The target is a bacterial putative SnoaL-like aldol condensation-catalyzing enzyme.

Target sequence: MSTVSTGSTASDARLEANKRTVLAFYQAAINEKDHHAAAKLLGDTYIQHNPRIADGLEGFREFVETLRVDFPDLRCEVRRIFAEGDHVIAHVHGVRVPGGPVTAIVDIFRLEGGRIAEHWDVMQQVPDEARNRNGMF

Starting minibinder sequence: SKEALQELIELAEKLIELIESGEKTPEEAVRILVRILNKKPSLKAHQAPFFDFVYKYAPGGQGGDSPEDREEAIELLREAIEKLEEMKKQ

Computed backbone of the complex, before any changes:
Amino acid sequence: MSTVSTGSTASDARLEANKRTVLAFYQAAINEKDHHAAAKLLGDTYIQHNPRIADGLEGFREFVETLRVDFPDLRCEVRRIFAEGDHVIAHVHGVRVPGGPVTAIVDIFRLEGGRIAEHWDVMQQVPDEARNRNGMF
Amino acid sequence: SKEALQELIELAEKLIELIESGEKTPEEAVRILVRILNKKPSLKAHQAPFFDFVYKYAPGGQGGDSPEDREEAIELLREAIEKLEEMKKQ
């Protein structure tokens, strides 16, 4: 009786490549605020589910340019990243202004052909008070 | 400095006026604020009273432009003014 590993090297490689693409996206779009570089990581379409960001590639360009002009010091750090199927989920530490509140973000991306095609998020400000001492990261 | 704090109070008051009149959305008001802060380090040093306003109404944030959003944005700016006035007394 032979047992075959349930993991696939090709499947694992694709999941790791998708995670790398999302990490590159954060660096280009958010930390460097370079919409041209970031757009190379997007597919032909980009479906946005954050109600405060306009849809599509043009909405993406507009948002990144707004960050560059108005929030030049905004930085994010990916604390945890997971991939399953065509989706990547990232747990992200964001600071919009130096010395300001930390934002805890969960982003969900769908990739298609190795490129980002769709985005959702939820976020909350890390509160000043907590019932435990573990933080949100 | 007390001069910087007073300037921030006056800026917050102007932002309230712009939102109340409908001339600017809450998001547009955040953008005006942060552009001024980015140009004036003396004001930026005292930006903390505005953090809740900026968090909620910055681009990509959770706040919008409903009547309820406008009321909340104005209240957050009024709270910022109260904090700035208190800081001037210290």

All structures and binding effects described here are computed, not measured.

The first candidate carries Gln47→Asn, and modeling suggests that the binder loses affinity for the target. Gln47, on the binder's third helix, only grazes the target's Val97 and Pro98, and asparagine, one methylene shorter, makes no lasting contact. Lost reach may be the cause, though so faint a contact is a thin explanation. The starting design remains the baseline.

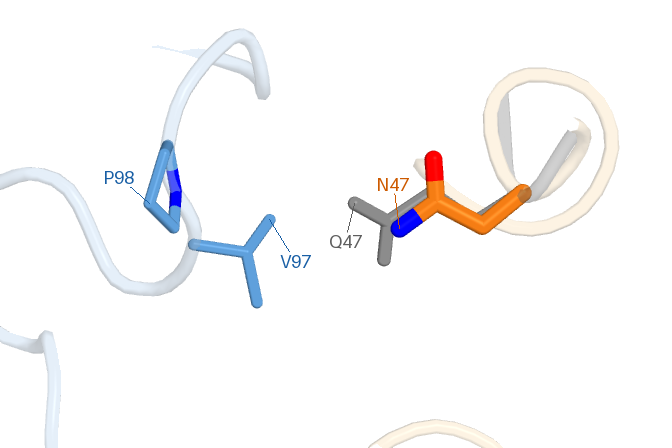
Gln47→Asn near the target's Val97 and Pro98, with the old side chain in gray, the new one in orange and target residues in blue. These views use one predicted model apiece and draw its polar contacts as dashes; the text counts only contacts that most of the models share.

Per the model, Phe51→Leu probably impairs recognition of the target severely. The binder's Phe51, a turn further along that helix, lies against a target loop at Val97, Gly99, Gly100 and Pro101. With leucine, the binder cannot be placed reliably. Glycines leave their backbone exposed, and I suspect a broad ring covers that surface better than a short, forked side chain.

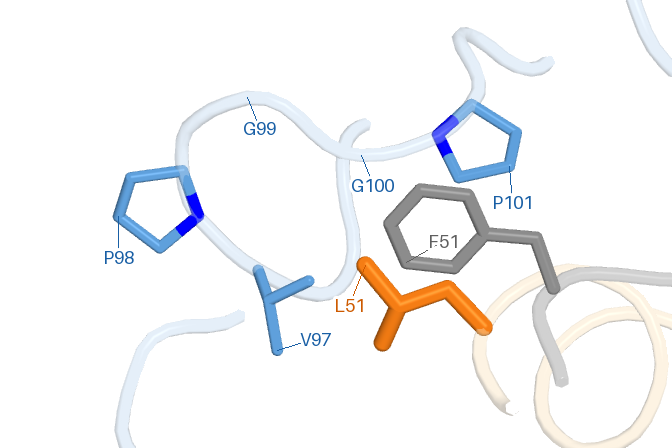
Phe51→Leu beside the target loop from Val97 to Pro101.

Gly60→Asp is predicted to leave the binder's hold looser than the baseline's. Gly60 sits in the loop after the binder's third helix and hydrogen bonds through its backbone to the target's Asn50. Aspartate gives up that bond while touching the target's Phe63 and pairing with its Arg96, and the binder's Arg35 stops resting against the target's Asp70. The new salt bridge apparently does not repay disturbing a loop that may depend on glycine's backbone freedom.

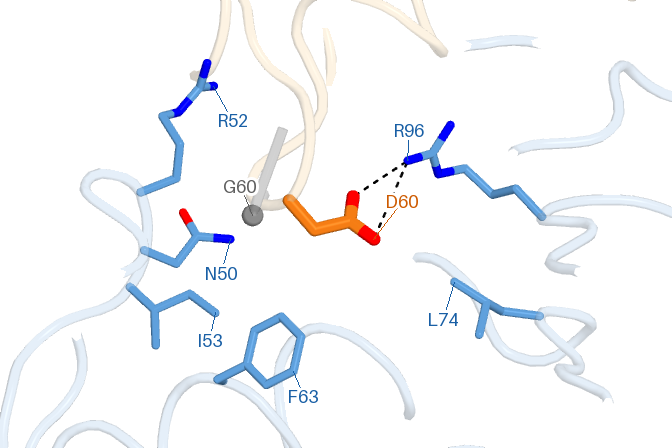
Gly60→Asp among target residues including Asn50, Phe63 and Arg96.

Next comes Gln62→Asn with Gly63→Lys, and the computed verdict is detrimental. In the binder's loop, Gln62 lies against the target's Met123 and hydrogen bonds to its backbone, whereas the shorter asparagine merely brushes Met123 and Arg52. Position 63 goes from a light touch on the target's Arg52 to a backbone hydrogen bond with it. The loss may outweigh the gain, but the two changes cannot be judged separately.

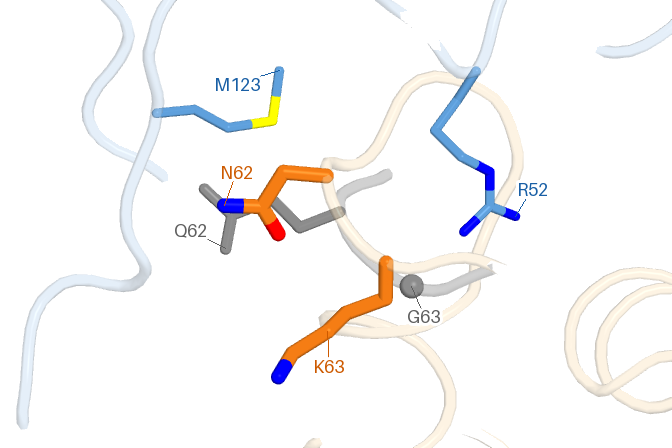
Gln62→Asn and Gly63→Lys with the target's Arg52 and Met123.

Computed against the baseline, Lys44→Ala with Phe51→Arg comes out strongly negative for binding. Alanine cannot make the salt bridge from the binder's Lys44 to the target's Asp73, and arginine puts a charge where the ring covered a largely nonpolar target loop. No trustworthy arrangement of the complex emerges, and either change could be responsible.

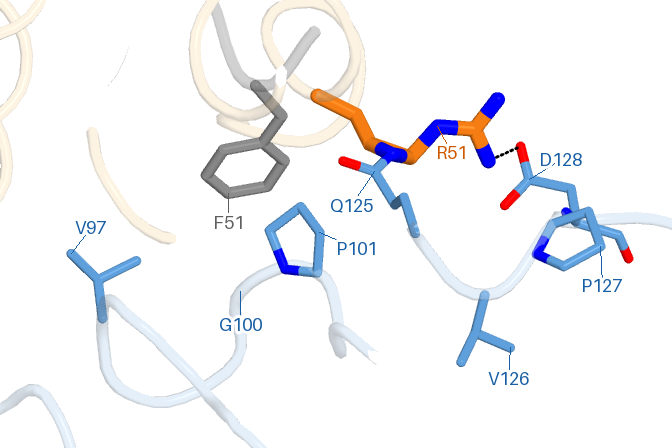
Phe51→Arg with the target's Val97, Gly100, Pro101 and Gln125 through Asp128.

With Phe51→Val, modeling suggests that the binder loses a great deal of affinity. As with leucine, there is no dependable bound structure to inspect. Valine is hydrophobic but probably too short to span the target's Val97 to Pro101 as the ring does, so greasiness alone seems insufficient here.

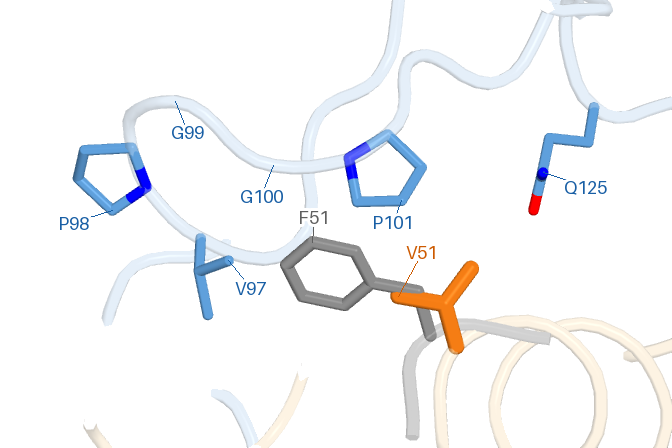
Phe51→Val with the target's Val97 to Pro101 loop and Gln125.

According to the model, Arg31→Lys with Asn38→Tyr probably does serious harm to recognition. Both positions lie on the binder's second helix and engage the target's Asp70, Arg31 by a salt bridge and Asn38 by a hydrogen bond to its backbone. Lysine keeps the charge but lacks arginine's forked head, and tyrosine is much bulkier than the amide it replaces. The binder's placement becomes uncertain, and I cannot divide the blame.

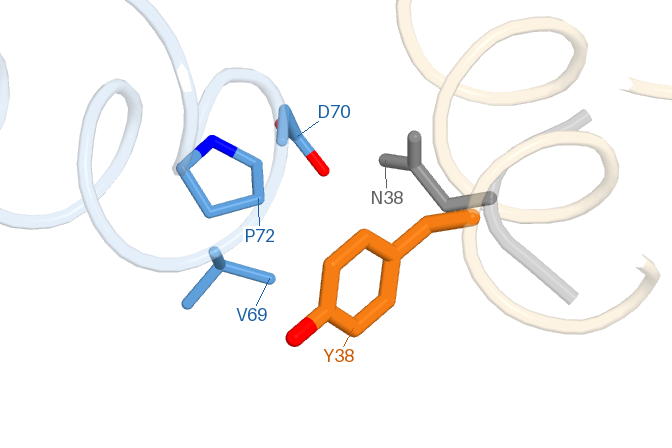
Asn38→Tyr near the target's Val69, Asp70 and Pro72.

Val30→Gly with Phe51→Ile leaves the predicted hold far looser than the baseline's. The binder's Val30 only skims the target's Phe71, but glycine could weaken the second helix, while isoleucine again offers the target loop a branched side chain in place of a ring. The complex has no convincing geometry. That echoes leucine and valine at position 51, although this pair does not isolate isoleucine.

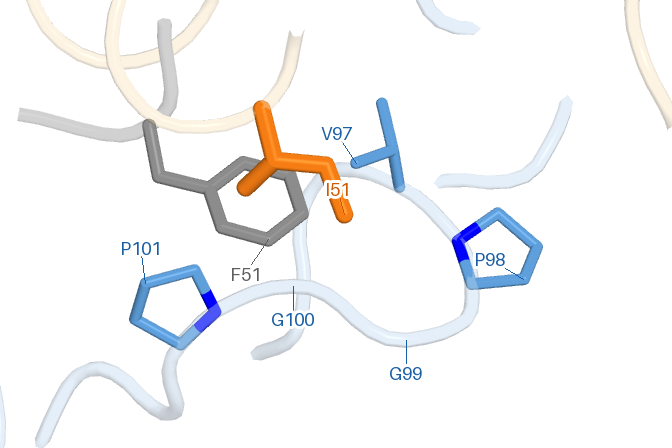
Phe51→Ile alongside target residues Val97 through Pro101.

For Gly60→Asn, the modeled verdict is detrimental. Like aspartate, asparagine meets the target's Phe63 and forfeits the backbone bond to its Asn50. Packing is also lost between the binder's Arg35 and the target's Asp70, and between the binder's Gln62 and the target's Met123. Since a neutral side chain also hurts, the trouble is more likely the loss of glycine than the charge.

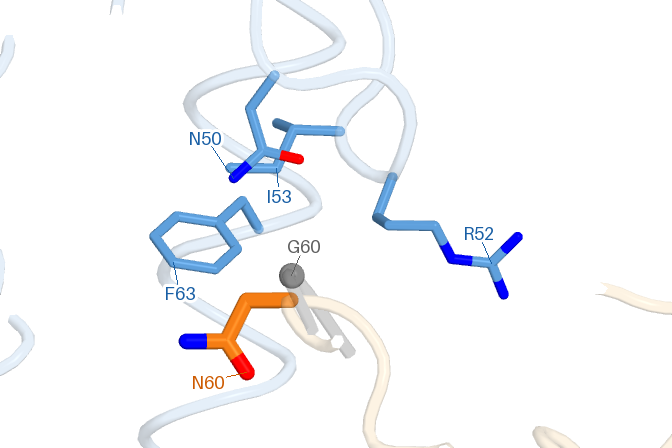
Gly60→Asn with the target's Asn50, Arg52, Ile53 and Phe63.

Set against the baseline, Val30→Arg computes as positive for binding. Where valine hardly reached the target's Phe71, arginine lies against the ring and forms a salt bridge with the neighboring Asp70. A long aliphatic stem with a charged tip seems well suited to an aromatic beside an acid.

The rest of the interface adjusts. The binder's Tyr55 leaves the target's Gln124, settles against its Arg96 and gains hydrogen bonds to the backbone of Arg96 and Val97. The binder also loses Lys44's salt bridge to the target's Asp73 and Arg35's packing against the target's Asp70. This candidate becomes the baseline, and Arg30 is carried forward.

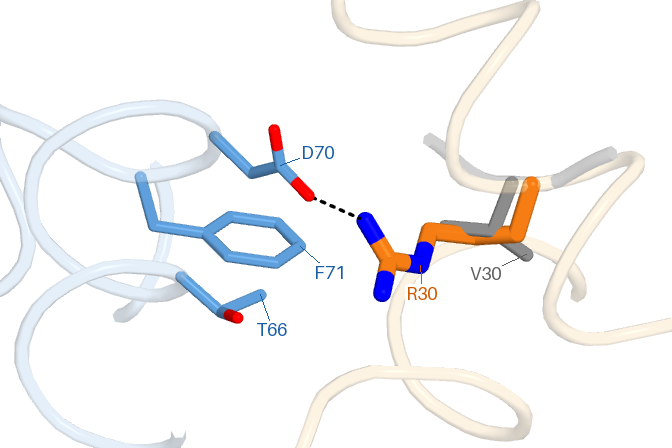
Val30→Arg beside the target's Thr66, Asp70 and Phe71.

Per the model, Tyr55→Leu with Pro59→Glu probably impairs recognition badly. In the baseline, the binder's Tyr55 hydrogen bonds to the target backbone at Arg96, Val97 and Pro101, and its Pro59 nestles among the target's Phe63, Thr66, Leu67 and Phe71. Leucine's side chain cannot make those bonds, and glutamate brings charge to a mostly hydrophobic patch while removing proline's rigidity. Either could explain why no reliable binding mode appears.

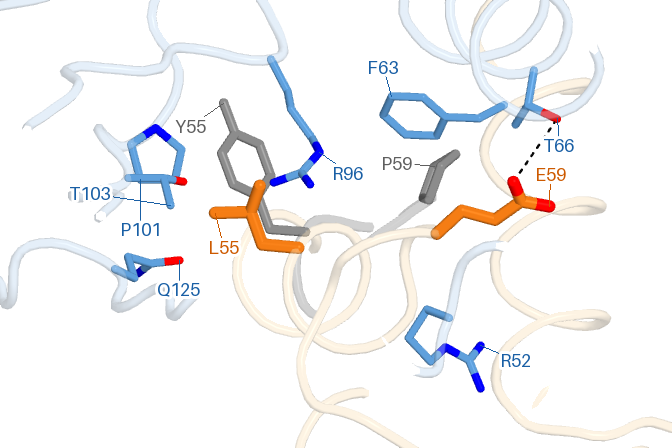
Tyr55→Leu and Pro59→Glu among target residues including Phe63, Thr66, Arg96 and Pro101.

Gln47→Leu leaves the expected hold about as it was. Leucine rests against the target's Val97, which glutamine only grazed. The nonpolar pairing is chemically reasonable, but it brings no evident gain and is not kept.

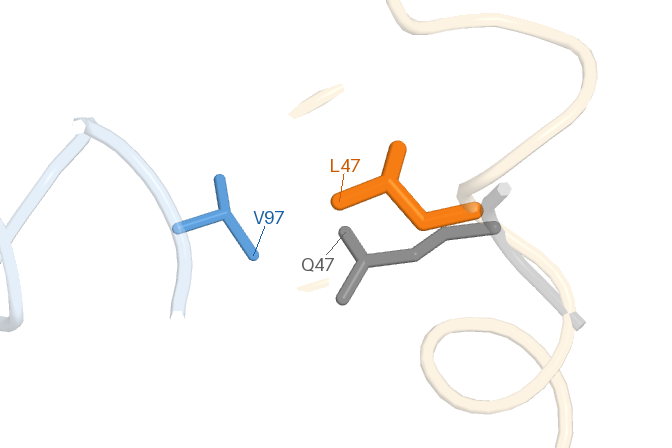
Gln47→Leu next to the target's Val97.

The Phe51→Met candidate follows, and the predicted effect is inconsequential. Methionine retains the contacts with the target's Val97 and Pro101, giving up the one with Gly100. Its long, unbranched chain can presumably drape over the loop as the branched residues could not, though those were tried before Arg30 was present. The baseline keeps phenylalanine.

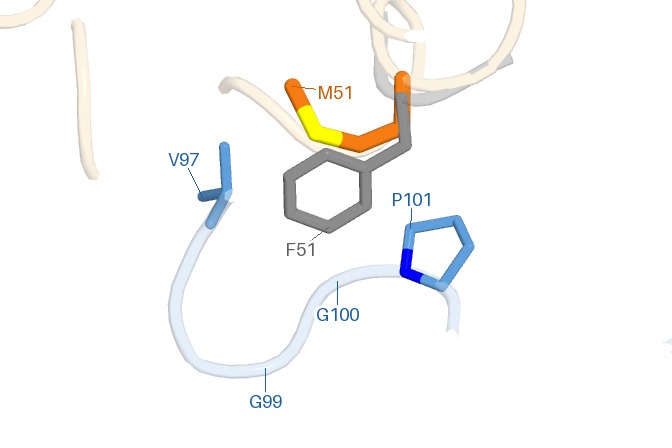
Phe51→Met with the target's Val97, Gly99, Gly100 and Pro101.

Computed against the baseline, Tyr55→Asn is positive for binding. Tyrosine, on the binder's third helix, leaned on the target's Arg96 and Pro101 and bonded to that loop's backbone. Asparagine stays against Pro101 and hydrogen bonds to the target's Arg96, Thr103 and Gln125. A compact amide that both donates and accepts may fit this polar junction of loop and strands more easily than a large ring. Asn55 joins Arg30 in the new baseline.

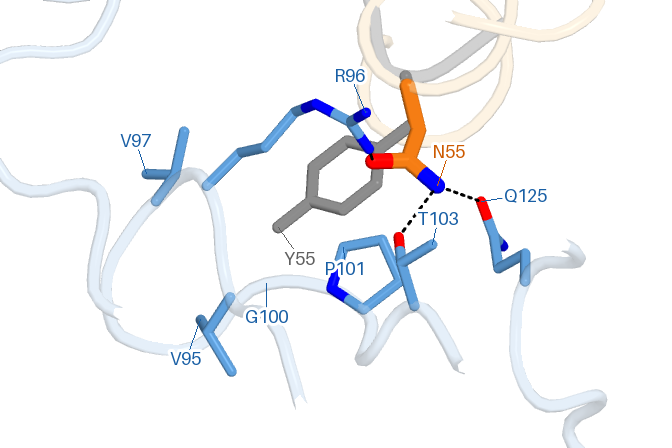
Tyr55→Asn among target residues including Arg96, Pro101, Thr103 and Gln125.

Upon Phe51→Tyr, modeling suggests that the binder roughly retains its affinity. The ring still covers the target's Val97, Gly100 and Pro101, though no longer Gly99, and the binder's Asn55 loses its bond to the target's Thr103. The aromatic face appears to do the work, with no net benefit from the hydroxyl, so phenylalanine stays.

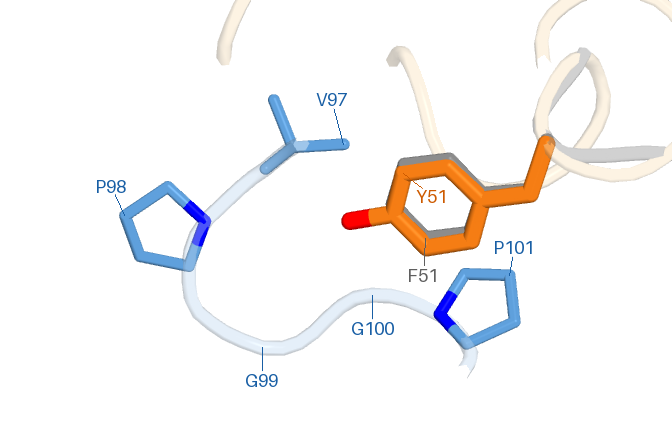
Phe51→Tyr at the target loop spanning Val97 to Pro101.

By the model's account, Arg30→His probably weakens recognition sharply. Histidine, shorter and mostly uncharged, makes no salt bridge with the target's Asp70 and scarcely meets its Phe71. The binder's Phe51, Asn55 and Pro59 also lose contact with the target's Gly99, Thr103 and Thr66, respectively. A restored salt bridge from the binder's Lys44 to the target's Asp73 does not compensate, which supports the idea that position 30 needs both reach and charge.

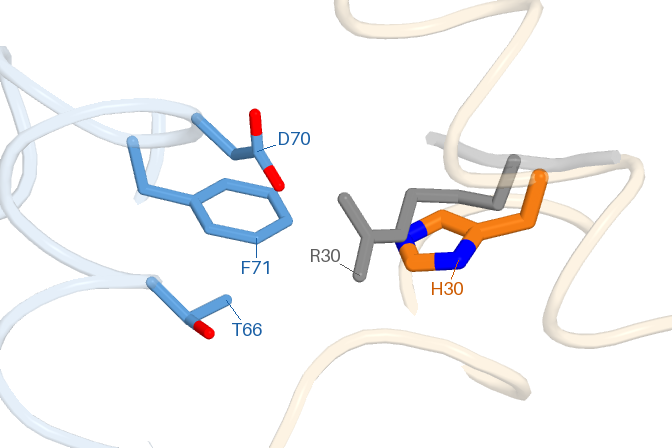
Arg30→His with the target's Thr66, Asp70 and Phe71.

Phe51→Met with Gly64→Asp leaves the modeled hold much looser than the baseline's. Methionine again covers the target's Val97 and Pro101, and binder position 64 only brushes the target's Arg52 before and after. The binder's Asn55 loses the target's Thr103, while its Lys44 and Gln47 gain contacts with the target's Asp73 and Val97. These shifts do not explain so large a drop. I suspect the loss of a loop glycine, since methionine alone was tolerated, but that was on a baseline with Tyr55.

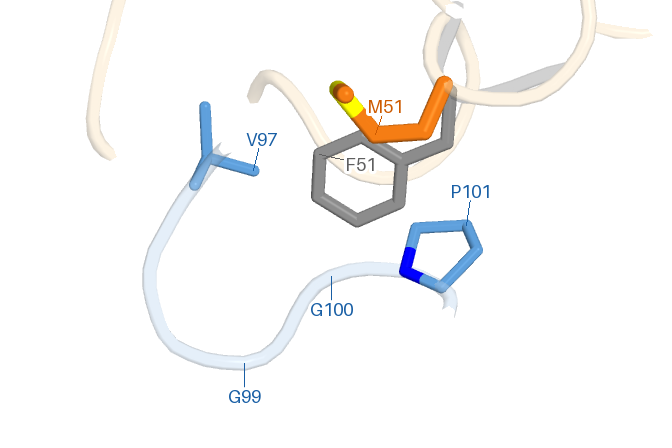
Phe51→Met beside target residues Val97, Gly99, Gly100 and Pro101.

For Ala58→Ser, the computed verdict is strongly detrimental. Serine sits against the target's Phe71 and Arg96, as alanine does, but its neighbors fare differently. The binder's Pro59 gains a backbone hydrogen bond to the target's Arg96 and comes off Leu67 and Phe71, and the binder's Asn55 loses the target's Thr103. One hydroxyl seems enough to shift the binder's loop from its hydrophobic seat.

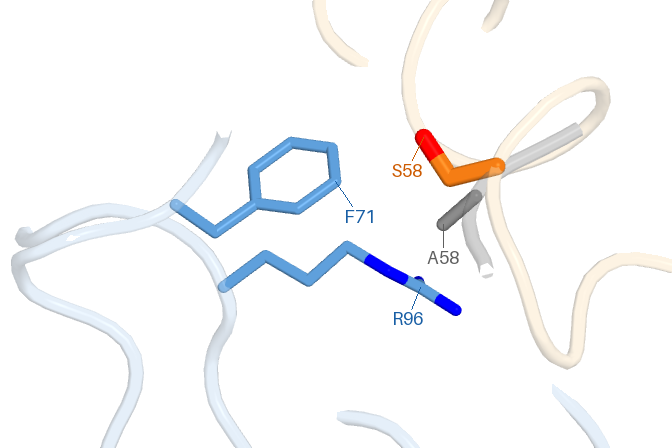
Ala58→Ser with the target's Phe71 and Arg96.

Compared with the baseline, Gly61→Ala with Ile74→Lys computes as positive for binding. In the binder's loop, Ala61 keeps glycine's glancing contacts with the target's Arg52 and Met123 and adds another with Arg96. Position 74, on the binder's fourth helix, has no persistent target contact as either residue. The contacts do not account for the gain. Alanine might stiffen the loop, or lysine might suit the helix surface, but neither is tested alone. Both changes are kept.

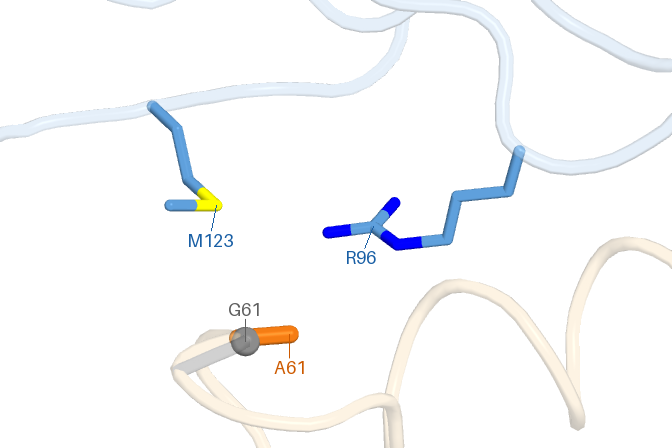
Gly61→Ala near the target's Arg96 and Met123.

That candidate is the best overall. It carries Val30→Arg, Tyr55→Asn, Gly61→Ala and Ile74→Lys, and is predicted to bind far better than the starting design, with a confidently modeled interface.

Final sequence: SKEALQELIELAEKLIELIESGEKTPEEARRILVRILNKKPSLKAHQAPFFDFVNKYAPGAQGGDSPEDREEAKELLREAIEKLEEMKKQ

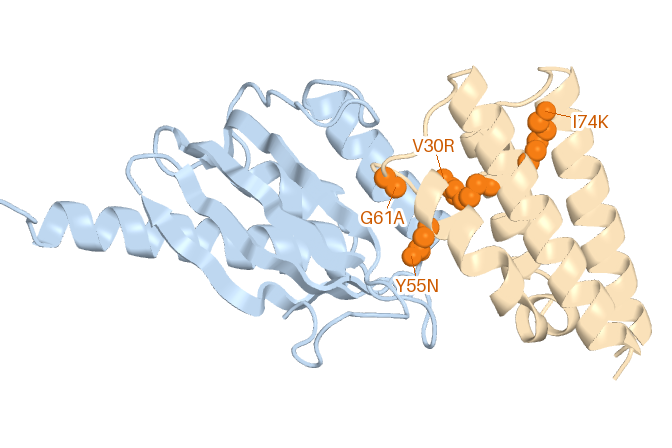
The whole final complex, with the target in pale blue, the binder in pale orange and the side chains that differ from the start as orange spheres.

The predictions favor a binder that surrounds the target's Asp70 and Phe71. A long, positively charged arginine at binder position 30 engages both, and does better than valine or histidine. The binder's Val34 and Val54 add nonpolar contact with that phenylalanine, while its Arg35 pairs with the aspartate and its Asn38 bonds to the aspartate's backbone.

Over the target's Val97 to Pro101 loop, they favor a broad or long, largely nonpolar side chain at binder position 51. Phenylalanine serves, tyrosine and methionine each match it as single changes, and short branched residues are best avoided. At binder position 55 they prefer a small polar amide to tyrosine. In the final complex, the binder's Asn55 and Asp52 both hydrogen bond to the target's Gln125, although the earlier bonds from Asn55 to the target's Arg96 and Thr103 do not persist.

In the binder's loop, the predictions favor small, nonpolar Ala58 and Pro59 against the hydrophobic patch around the target's Phe71, followed by Gly60 and Gly63 offering backbone hydrogen bonds to the target's Asn50 and Arg52. Alanine is accommodated at position 61, but every candidate that puts a polar or charged side chain at 58, 59, 60, 63 or 64 fares worse, with only 58 and 60 tested alone. An extra salt bridge or hydrogen bond is not expected to help here if it costs the loop its close fit.